Student: What are the target and the starting antibody? I'd like the sequences first.
The target, acyl carrier protein from Clostridia: MELEKIREILVEQLGVSEDEIDLNSSLTDDLGADSLDLVELVMAMEQEFDIEIHDEDAENIQTVGDAVNYVKEKAL
The starting heavy- and light-chain variable domains: VH: EVQLVESGGSVVQPGRALRLSCAASGITLRVIDSYWVRQAPGKGLEWLGVILDLINTTYYADSVKGRFTISRDNSKNTLYLQMNSLRIEDTAVYYCAKRLGDYEDPHNYVTVWGQGTTVTVSS VL: QSVLTQPRSVSGSPGQSVTISCTGTSSDVRLFRRLSWYQQHPGKAPKFMIYDVSKRASGVPDRFSGSKSGNTASLIISGLQAEDEADYYCSSFAKGFALVFGGGTQLTVL

The two are predicted to dock like this:
Amino acid sequence: MELEKIREILVEQLGVSEDEIDLNSSLTDDLGADSLDLVELVMAMEQEFDIEIHDEDAENIQTVGDAVNYVKEKAL
Amino acid sequence: EVQLVESGGSVVQPGRALRLSCAASGITLRVIDSYWVRQAPGKGLEWLGVILDLINTTYYADSVKGRFTISRDNSKNTLYLQMNSLRIEDTAVYYCAKRLGDYEDPHNYVTVWGQGTTVTVSS
Amino acid sequence: QSVLTQPRSVSGSPGQSVTISCTGTSSDVRLFRRLSWYQQHPGKAPKFMIYDVSKRASGVPDRFSGSKSGNTASLIISGLQAEDEADYYCSSFAKGFALVFGGGTQLTVL
């Protein structure tokens, strides 16, 4: 499941607990990701889901839910 | 070689607007973020705001929020600082800076600075 | 109001070592995650020296080093040279994306 995998990535990269993560969580404001964390998150998503995330798509990924929905759309 | 060149600094009266530019050349690494920093005469460095290049999102220091706007034109490799409602305390040298990281490991990064452009706000 | 505090000035003689401190408030553990040091000579732009507390930027002599202990980061300059006379700034991130600078330290080489 995409949400479960994205949670694992966020826990590993940001050091947040699973309880802090919900679909409405802002990657930056709520979970504390900085610019490097965002670059690494995009790289981790590309590797985990075997996808390519283009720059124009990345700018629309601002919440956990955005990341989940993006991966679901590309998996189809 | 990476170069950042600021331009647009001038002498203006309080209440006026001014737009600064930061032209970038020679970038071959991943742009992690880009920011504006100013330095008033005889004072330290003050961060003004950042653009997160990956997600095209900006954040501002409280001192300039609502008056300054950061934008970019990727076709010209240029970062902008729009400054409205200028005050005497905005007098400073304005620098742009970019953090550039390796594509394979962005934790290996460098921060590159321009040489600055001077803004003087006086009656 | 800087959350990073530096001494206003330090001094040393050629060949000696000096330490410039950068002390943060204890409430934000992320202050020292990506702490950097910059050198600035009069009339020049800041120069990127140390990042991630202790990593030297490319081209920076190994007599410049960085470390941290508790709530204080340190820039250590050994074998002082006249050209090291400059202002030094630490910087890091406060909560979110607020990049903060310390107030700067003027190093005088006597």

Tutor: Residues are numbered sequentially along each chain. Everything here is computed, not measured: a structure prediction model builds each complex, and how it scores the interface decides whether a mutation is said to help or hurt binding.

Student: Then take the first round. In CDR-L1, light-chain R34 sits against the target's D34, L36 and D37. What does R34→I do?

Tutor: With R34→I the design ranks worse, so the starting antibody remains the parent. The arginine forms salt bridges with the target's D34 and D37 and also lies against D34 and L36. The isoleucine keeps only a marginal contact with D34. A likely reason is charge: isoleucine is greasy and neutral, so it cannot pair with two acids.

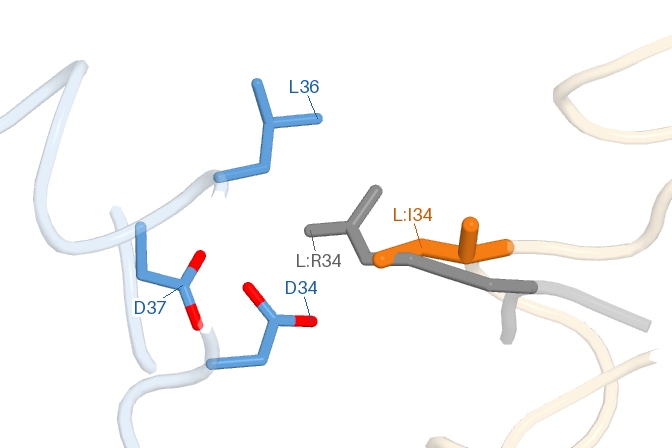
Light-chain R34→I, with the old side chain in gray, the new one in orange and the target's D34, L36 and D37 in blue. In every panel, a dashed line is a polar contact in that particular model; the description keeps to bonds found in a majority of the models.

Student: Now the heavy chain. D33 in CDR-H1 meets the target's S35. What about D33→N, which removes a charge but keeps nearly the same size?

Tutor: The modelled interface deteriorates sharply, and the parent is unchanged. Before the mutation, D33 hydrogen-bonds to the target's S35 and rests against it. Afterwards the model cannot place the complex with any confidence, so there are no new contacts to compare. Losing the negative charge may matter, but this round alone cannot show how.

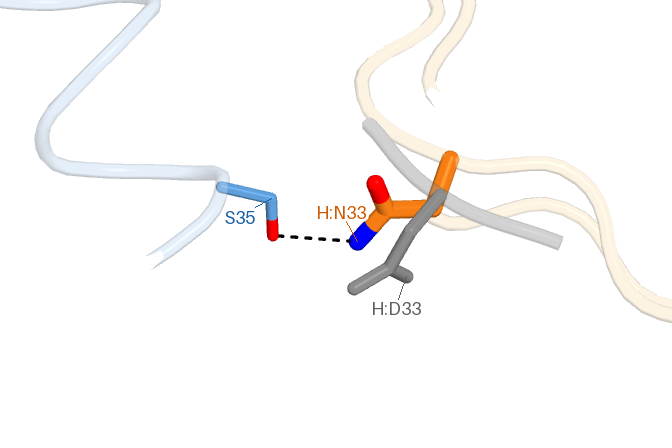
Heavy-chain D33→N beside the target's S35.

Student: Back in CDR-L1, R33 is the neighbor of the arginine from the first round. How does R33→F fare?

Tutor: R33→F scores far below the parent, which stays in place. R33 makes salt bridges with the target's D34 and D37, the same two acids that R34 engages. With phenylalanine, the predicted complex loses its reliable placement altogether. The probable cause is again charge: an aromatic ring offers no positive partner to that acidic pair.

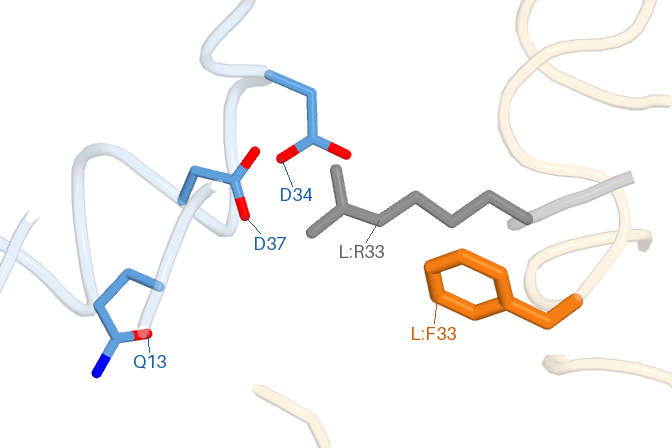
Light-chain R33→F near the target's Q13, D34 and D37.

Student: If positive charge suits those acids, what happens with a lysine in CDR-H3, at heavy-chain Y109→K?

Tutor: Y109→K is far inferior by the score, and the parent carries on unaltered. Y109 lies against the target's L36, a hydrophobic residue, rather than an acid. The lysine version has no dependable predicted pose. Presumably a charged side chain is a poor exchange for an aromatic one facing a leucine. Where a charge lands matters as much as its sign.

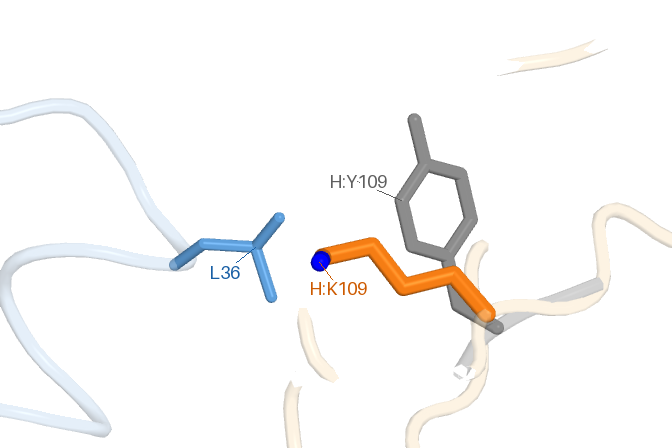
Heavy-chain Y109→K, laid onto the earlier design's pose, with the target's L36.

Student: In CDR-L3, light-chain F97 touches the target's T28, A33 and D34. What if it becomes much smaller, as F97→P?

Tutor: F97→P ranks better and becomes the new parent. The proline itself does less, touching only T28. Around it, though, light-chain F93 now reaches D34, heavy-chain I32 adds V39, and heavy-chain L52 meets S35, while heavy-chain P106 lets go of L36. One reading is that giving up the bulky ring lets neighboring side chains settle closer.

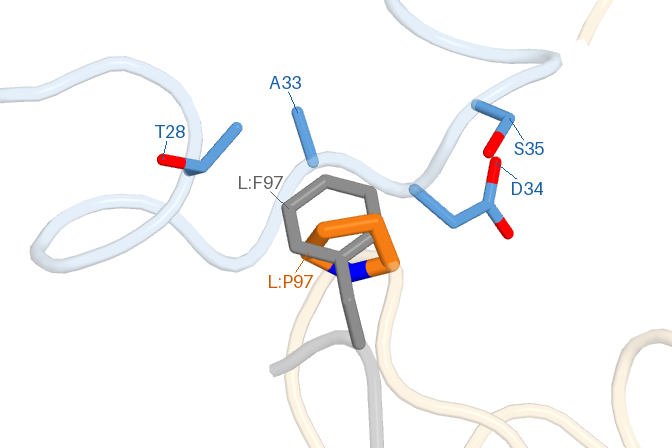
Light-chain F97→P, with the target's T28, A33, D34 and S35.

Student: That brings heavy-chain L52, in CDR-H2, into contact with the target's S35. Does its isomer do as well, in L52→I?

Tutor: L52→I ranks level with the parent, so it is not carried forward. The isoleucine still sits against S35 and adds a contact with the target's L38. That extra contact brings no predicted gain. The two side chains are equally large and equally nonpolar, which fits a neutral result.

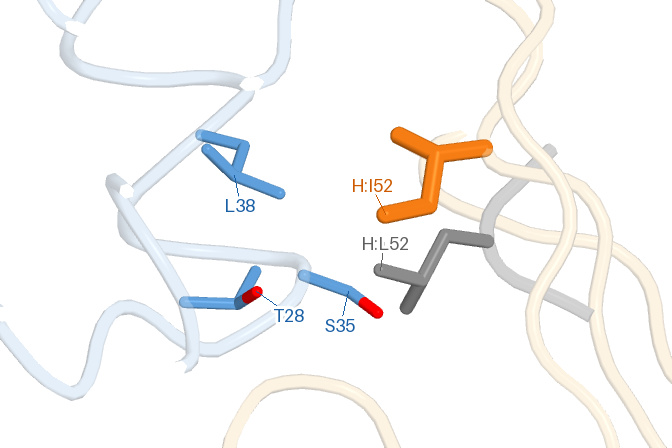
Heavy-chain L52→I, with the target's T28, S35 and L38.

Student: Next to the new proline is light-chain A98, also in CDR-L3, with no steady contact to the target. What does A98→R change?

Tutor: The modelled interface improves, and A98→R joins F97→P in the parent. Where the alanine does nothing lasting, the arginine forms a salt bridge with the target's D29. The gain probably comes from that pairing of opposite charges, since no other contact is seen to change.

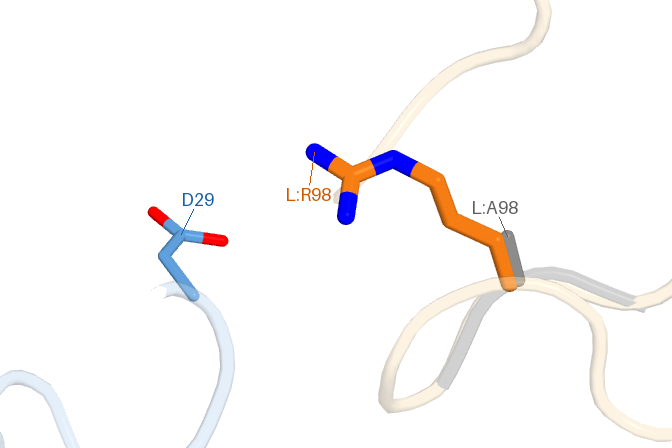
Light-chain A98→R and the target's D29.

Student: The parent has now changed twice. Does heavy-chain D33→N look any different on this background?

Tutor: It still ranks worse, though less severely than on the starting antibody, and the parent holds. This time the complex is placed well enough to read. N33 keeps both the hydrogen bond to the target's S35 and the packing against it. Nearby, heavy-chain P106 and H107 gain contact with L36 while heavy-chain R99 loses it. Those contacts don't explain the drop. What can be said is that aspartate is preferred over asparagine on both backgrounds.

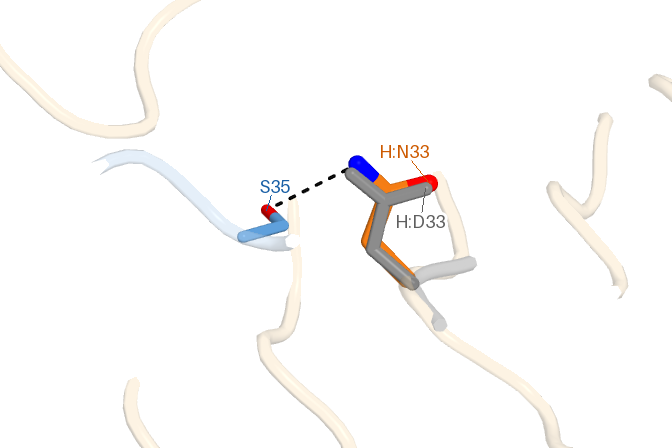
Heavy-chain D33→N on the later parent, beside the target's S35.

Student: One position along in CDR-H1, I32 lies against the target's S35, L36 and V39. How does I32→L compare?

Tutor: I32→L scores about even with the parent, which is kept. The leucine holds on to L36 and V39 but drops S35. Elsewhere the changes run both ways: heavy-chain L54 picks up L38 and R99 hydrogen-bonds to S35, while heavy-chain Y59 loses its packing on T28 and light-chain F93 loses S35. Equal size and greasiness may be why the swap is tolerated.

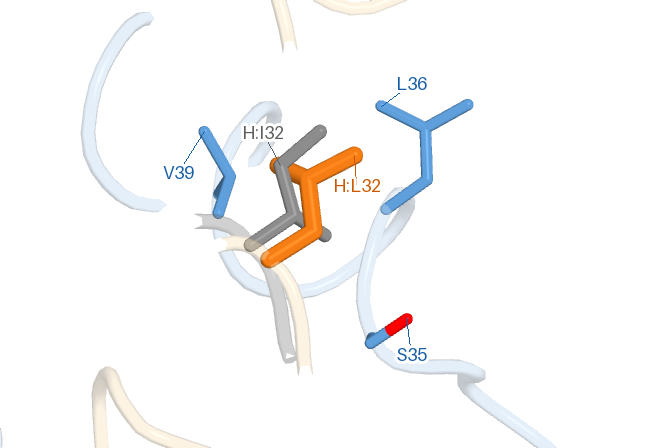
Heavy-chain I32→L, with the target's S35, L36 and V39.

Student: Let me return to heavy-chain position 52. Isoleucine has been tried there, so what about a shorter side chain, L52→V?

Tutor: L52→V is superior by the score and enters the parent, alongside the light-chain P97 and R98. V52 keeps the contact with the target's S35. In addition, heavy-chain L54 now meets L38, and light-chain R30 gains a hydrogen bond to the backbone of L31. Perhaps the smaller side chain simply fits better here, as isoleucine, no smaller than leucine, brings no gain. The comparison is imperfect, because the two were tried on different parents.

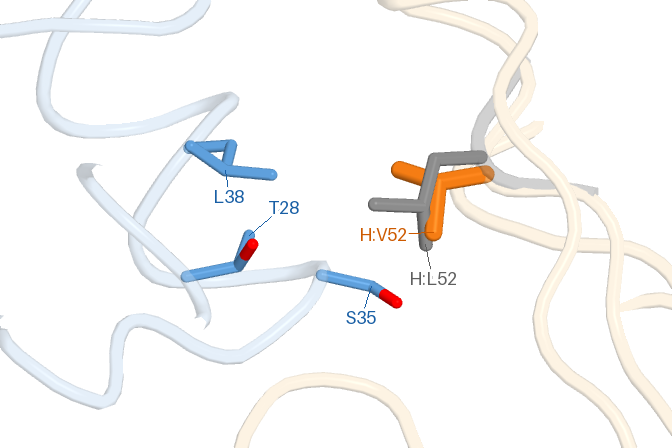
Heavy-chain L52→V, with the target's T28, S35 and L38.

Student: In CDR-H3, heavy-chain E104 just grazes the target's M43. What does the shorter acid do, in E104→D?

Tutor: There is no real change in rank, and the parent stays. D104 grazes M43 just as E104 does. Light-chain R30 loses its hydrogen bond to the backbone of L31, yet the score hardly moves. The charge is the same and the contact was slight to begin with, so a neutral result is unsurprising.

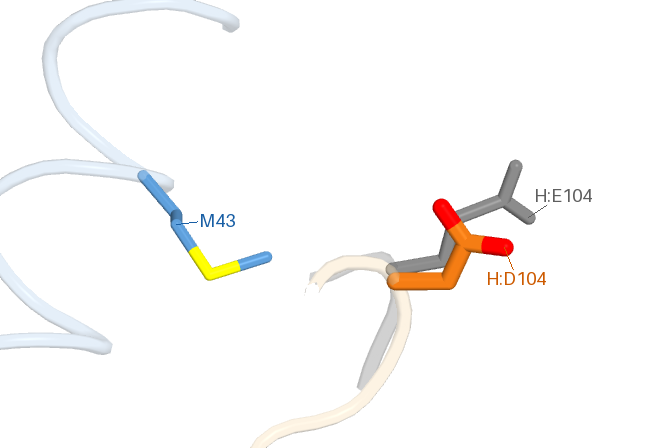
Heavy-chain E104→D and the target's M43.

Student: The reverse swap is possible in CDR-H2, where heavy-chain D53 has no steady contact with the target. What of D53→E?

Tutor: D53→E comes out on a par with the parent, which is retained. Neither the aspartate nor the longer glutamate makes a lasting contact with the target. With the charge preserved and nothing gained or lost at the interface, the level score makes sense.

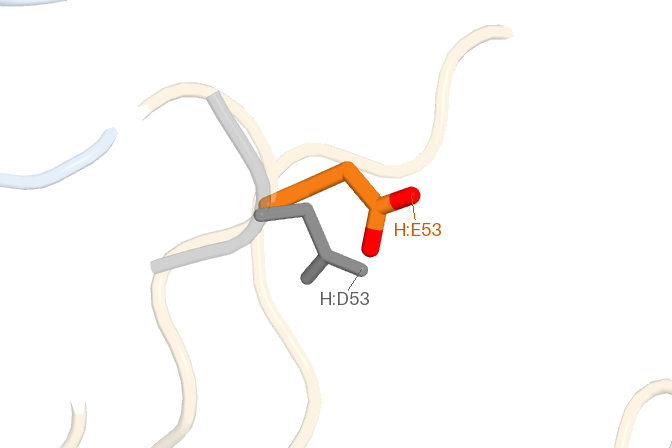
Heavy-chain D53→E, where no target residue is close enough to be drawn.

Student: Light-chain P97 is now part of the parent. Would another small residue serve as well, in P97→T?

Tutor: P97→T scores far below the parent, so the proline stays. The threonine shifts from the target's T28 to D34. Light-chain R30 loses its bond to the backbone of L31 and F93 loses S35, although heavy-chain H107 gains L36. Small size alone is evidently not enough at 97. Proline is both compact and nonpolar, whereas phenylalanine is bulky and threonine polar, and that combination may be what counts.

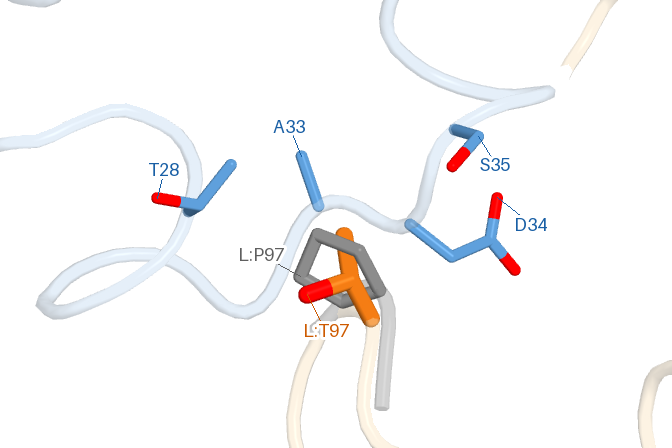
Light-chain P97→T, with the target's T28, A33, D34 and S35.

Student: Beside it is light-chain G96, which comes only lightly near the target's T28, G32, A33 and D34. Could a larger side chain do more there, as G96→H?

Tutor: The modelled interface deteriorates greatly with G96→H, and the parent is untouched. On paper the histidine does more: it lies firmly against T28 and G32, heavy-chain N56 gains a hydrogen bond to E59, and H107 reaches L36. The one listed loss is light-chain F93's contact with S35. A plausible reason is crowding, since glycine has no side chain and histidine brings a sizeable ring.

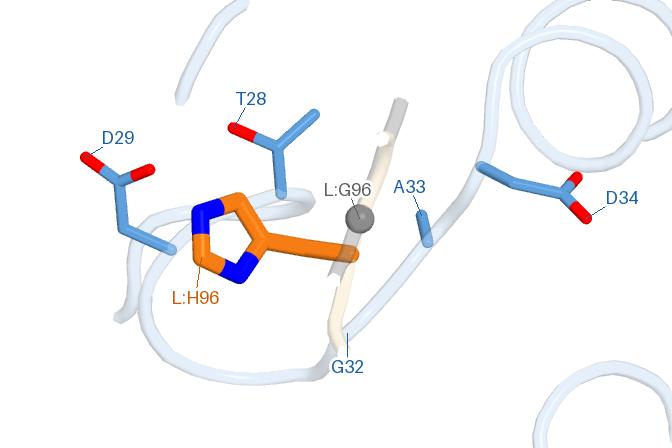
Light-chain G96→H, with the target's T28, D29, G32, A33 and D34.

Student: The same question applies at heavy-chain 52, where valine now sits against the target's S35. What does a big aromatic do, in V52→Y?

Tutor: V52→Y is much inferior by the score, and valine keeps its place in the parent. The tyrosine touches more of the target, namely T28, D34, S35 and L38, and H107 gains L36. In exchange, light-chain F93 loses both D34 and S35, and heavy-chain T57 loses its hydrogen bond to Q62. The likeliest reading is that tyrosine's bulk displaces neighbors that were contributing.

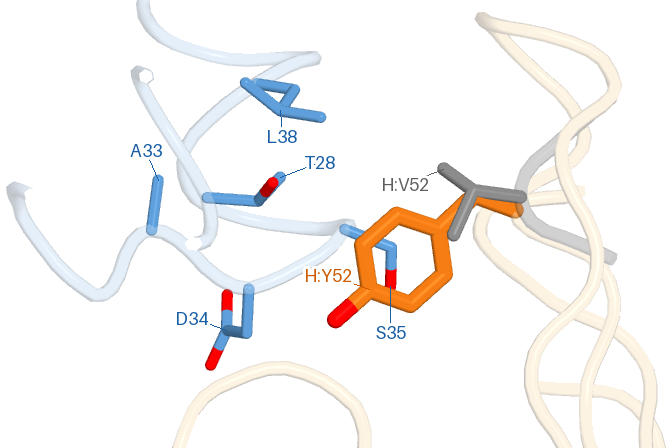
Heavy-chain V52→Y, with the target's T28, A33, D34, S35 and L38.

Student: Light-chain K95, in CDR-L3, hovers near the target's D29, which R98 already engages. Does K95→R add anything?

Tutor: K95→R ranks the same as the parent, which stands. The lysine has only a slight contact with D29, and the arginine has no steady one. Both carry a positive charge, so little is altered.

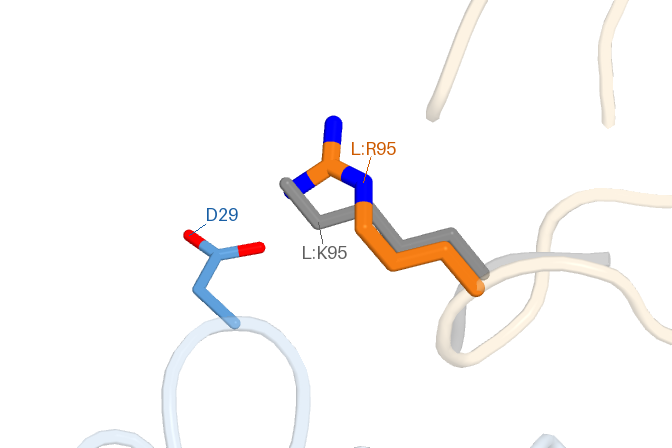
Light-chain K95→R and the target's D29.

Student: So which design is the overall best?

Tutor: It is the parent as it now stands: the starting antibody with light-chain F97→P and A98→R and heavy-chain L52→V. It ranks far better than the start, and its predicted interface is a confident one.
The final heavy- and light-chain variable domains: VH: EVQLVESGGSVVQPGRALRLSCAASGITLRVIDSYWVRQAPGKGLEWLGVIVDLINTTYYADSVKGRFTISRDNSKNTLYLQMNSLRIEDTAVYYCAKRLGDYEDPHNYVTVWGQGTTVTVSS VL: QSVLTQPRSVSGSPGQSVTISCTGTSSDVRLFRRLSWYQQHPGKAPKFMIYDVSKRASGVPDRFSGSKSGNTASLIISGLQAEDEADYYCSSFAKGPRLVFGGGTQLTVL

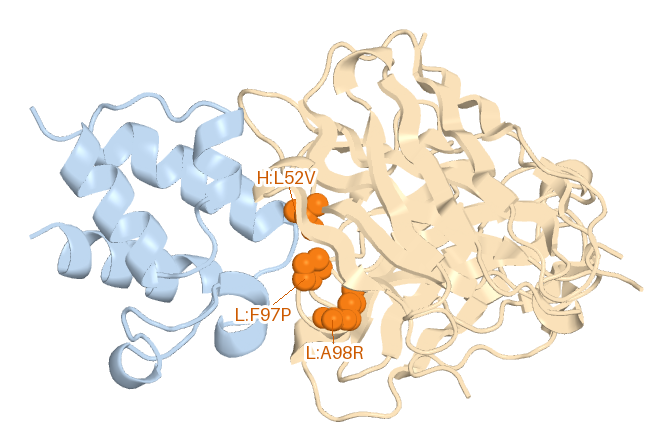
The whole final complex, with the target in pale blue, the antibody in pale orange and the side chains that differ from the start as orange spheres.

Student: What does this target want from a binder, then?

Tutor: The predictions favor positive charge facing its acids. Light-chain R33 and R34 pair with the target's D34 and D37, and neither gives way well to a hydrophobic residue. R98 adds a partner for D29, while at 95 lysine and arginine serve equally.

Around the target's L36, they favor hydrophobic and aromatic side chains: tyrosine at heavy-chain 109, not lysine, and isoleucine or leucine at 32. Heavy-chain L54 and P106 also cover greasy surface, including V39 and M43, but neither was varied. Heavy-chain 33 should stay aspartate, for reasons the contacts leave open.

Close to T28 and S35, compactness is favored: valine at heavy-chain 52, proline at light-chain 97 and glycine at 96. Avoid large rings at these three positions, and avoid threonine at 97. Above all, don't judge a mutation by how much it touches, because histidine at 96 and tyrosine at 52 both gain contacts and still rank far worse.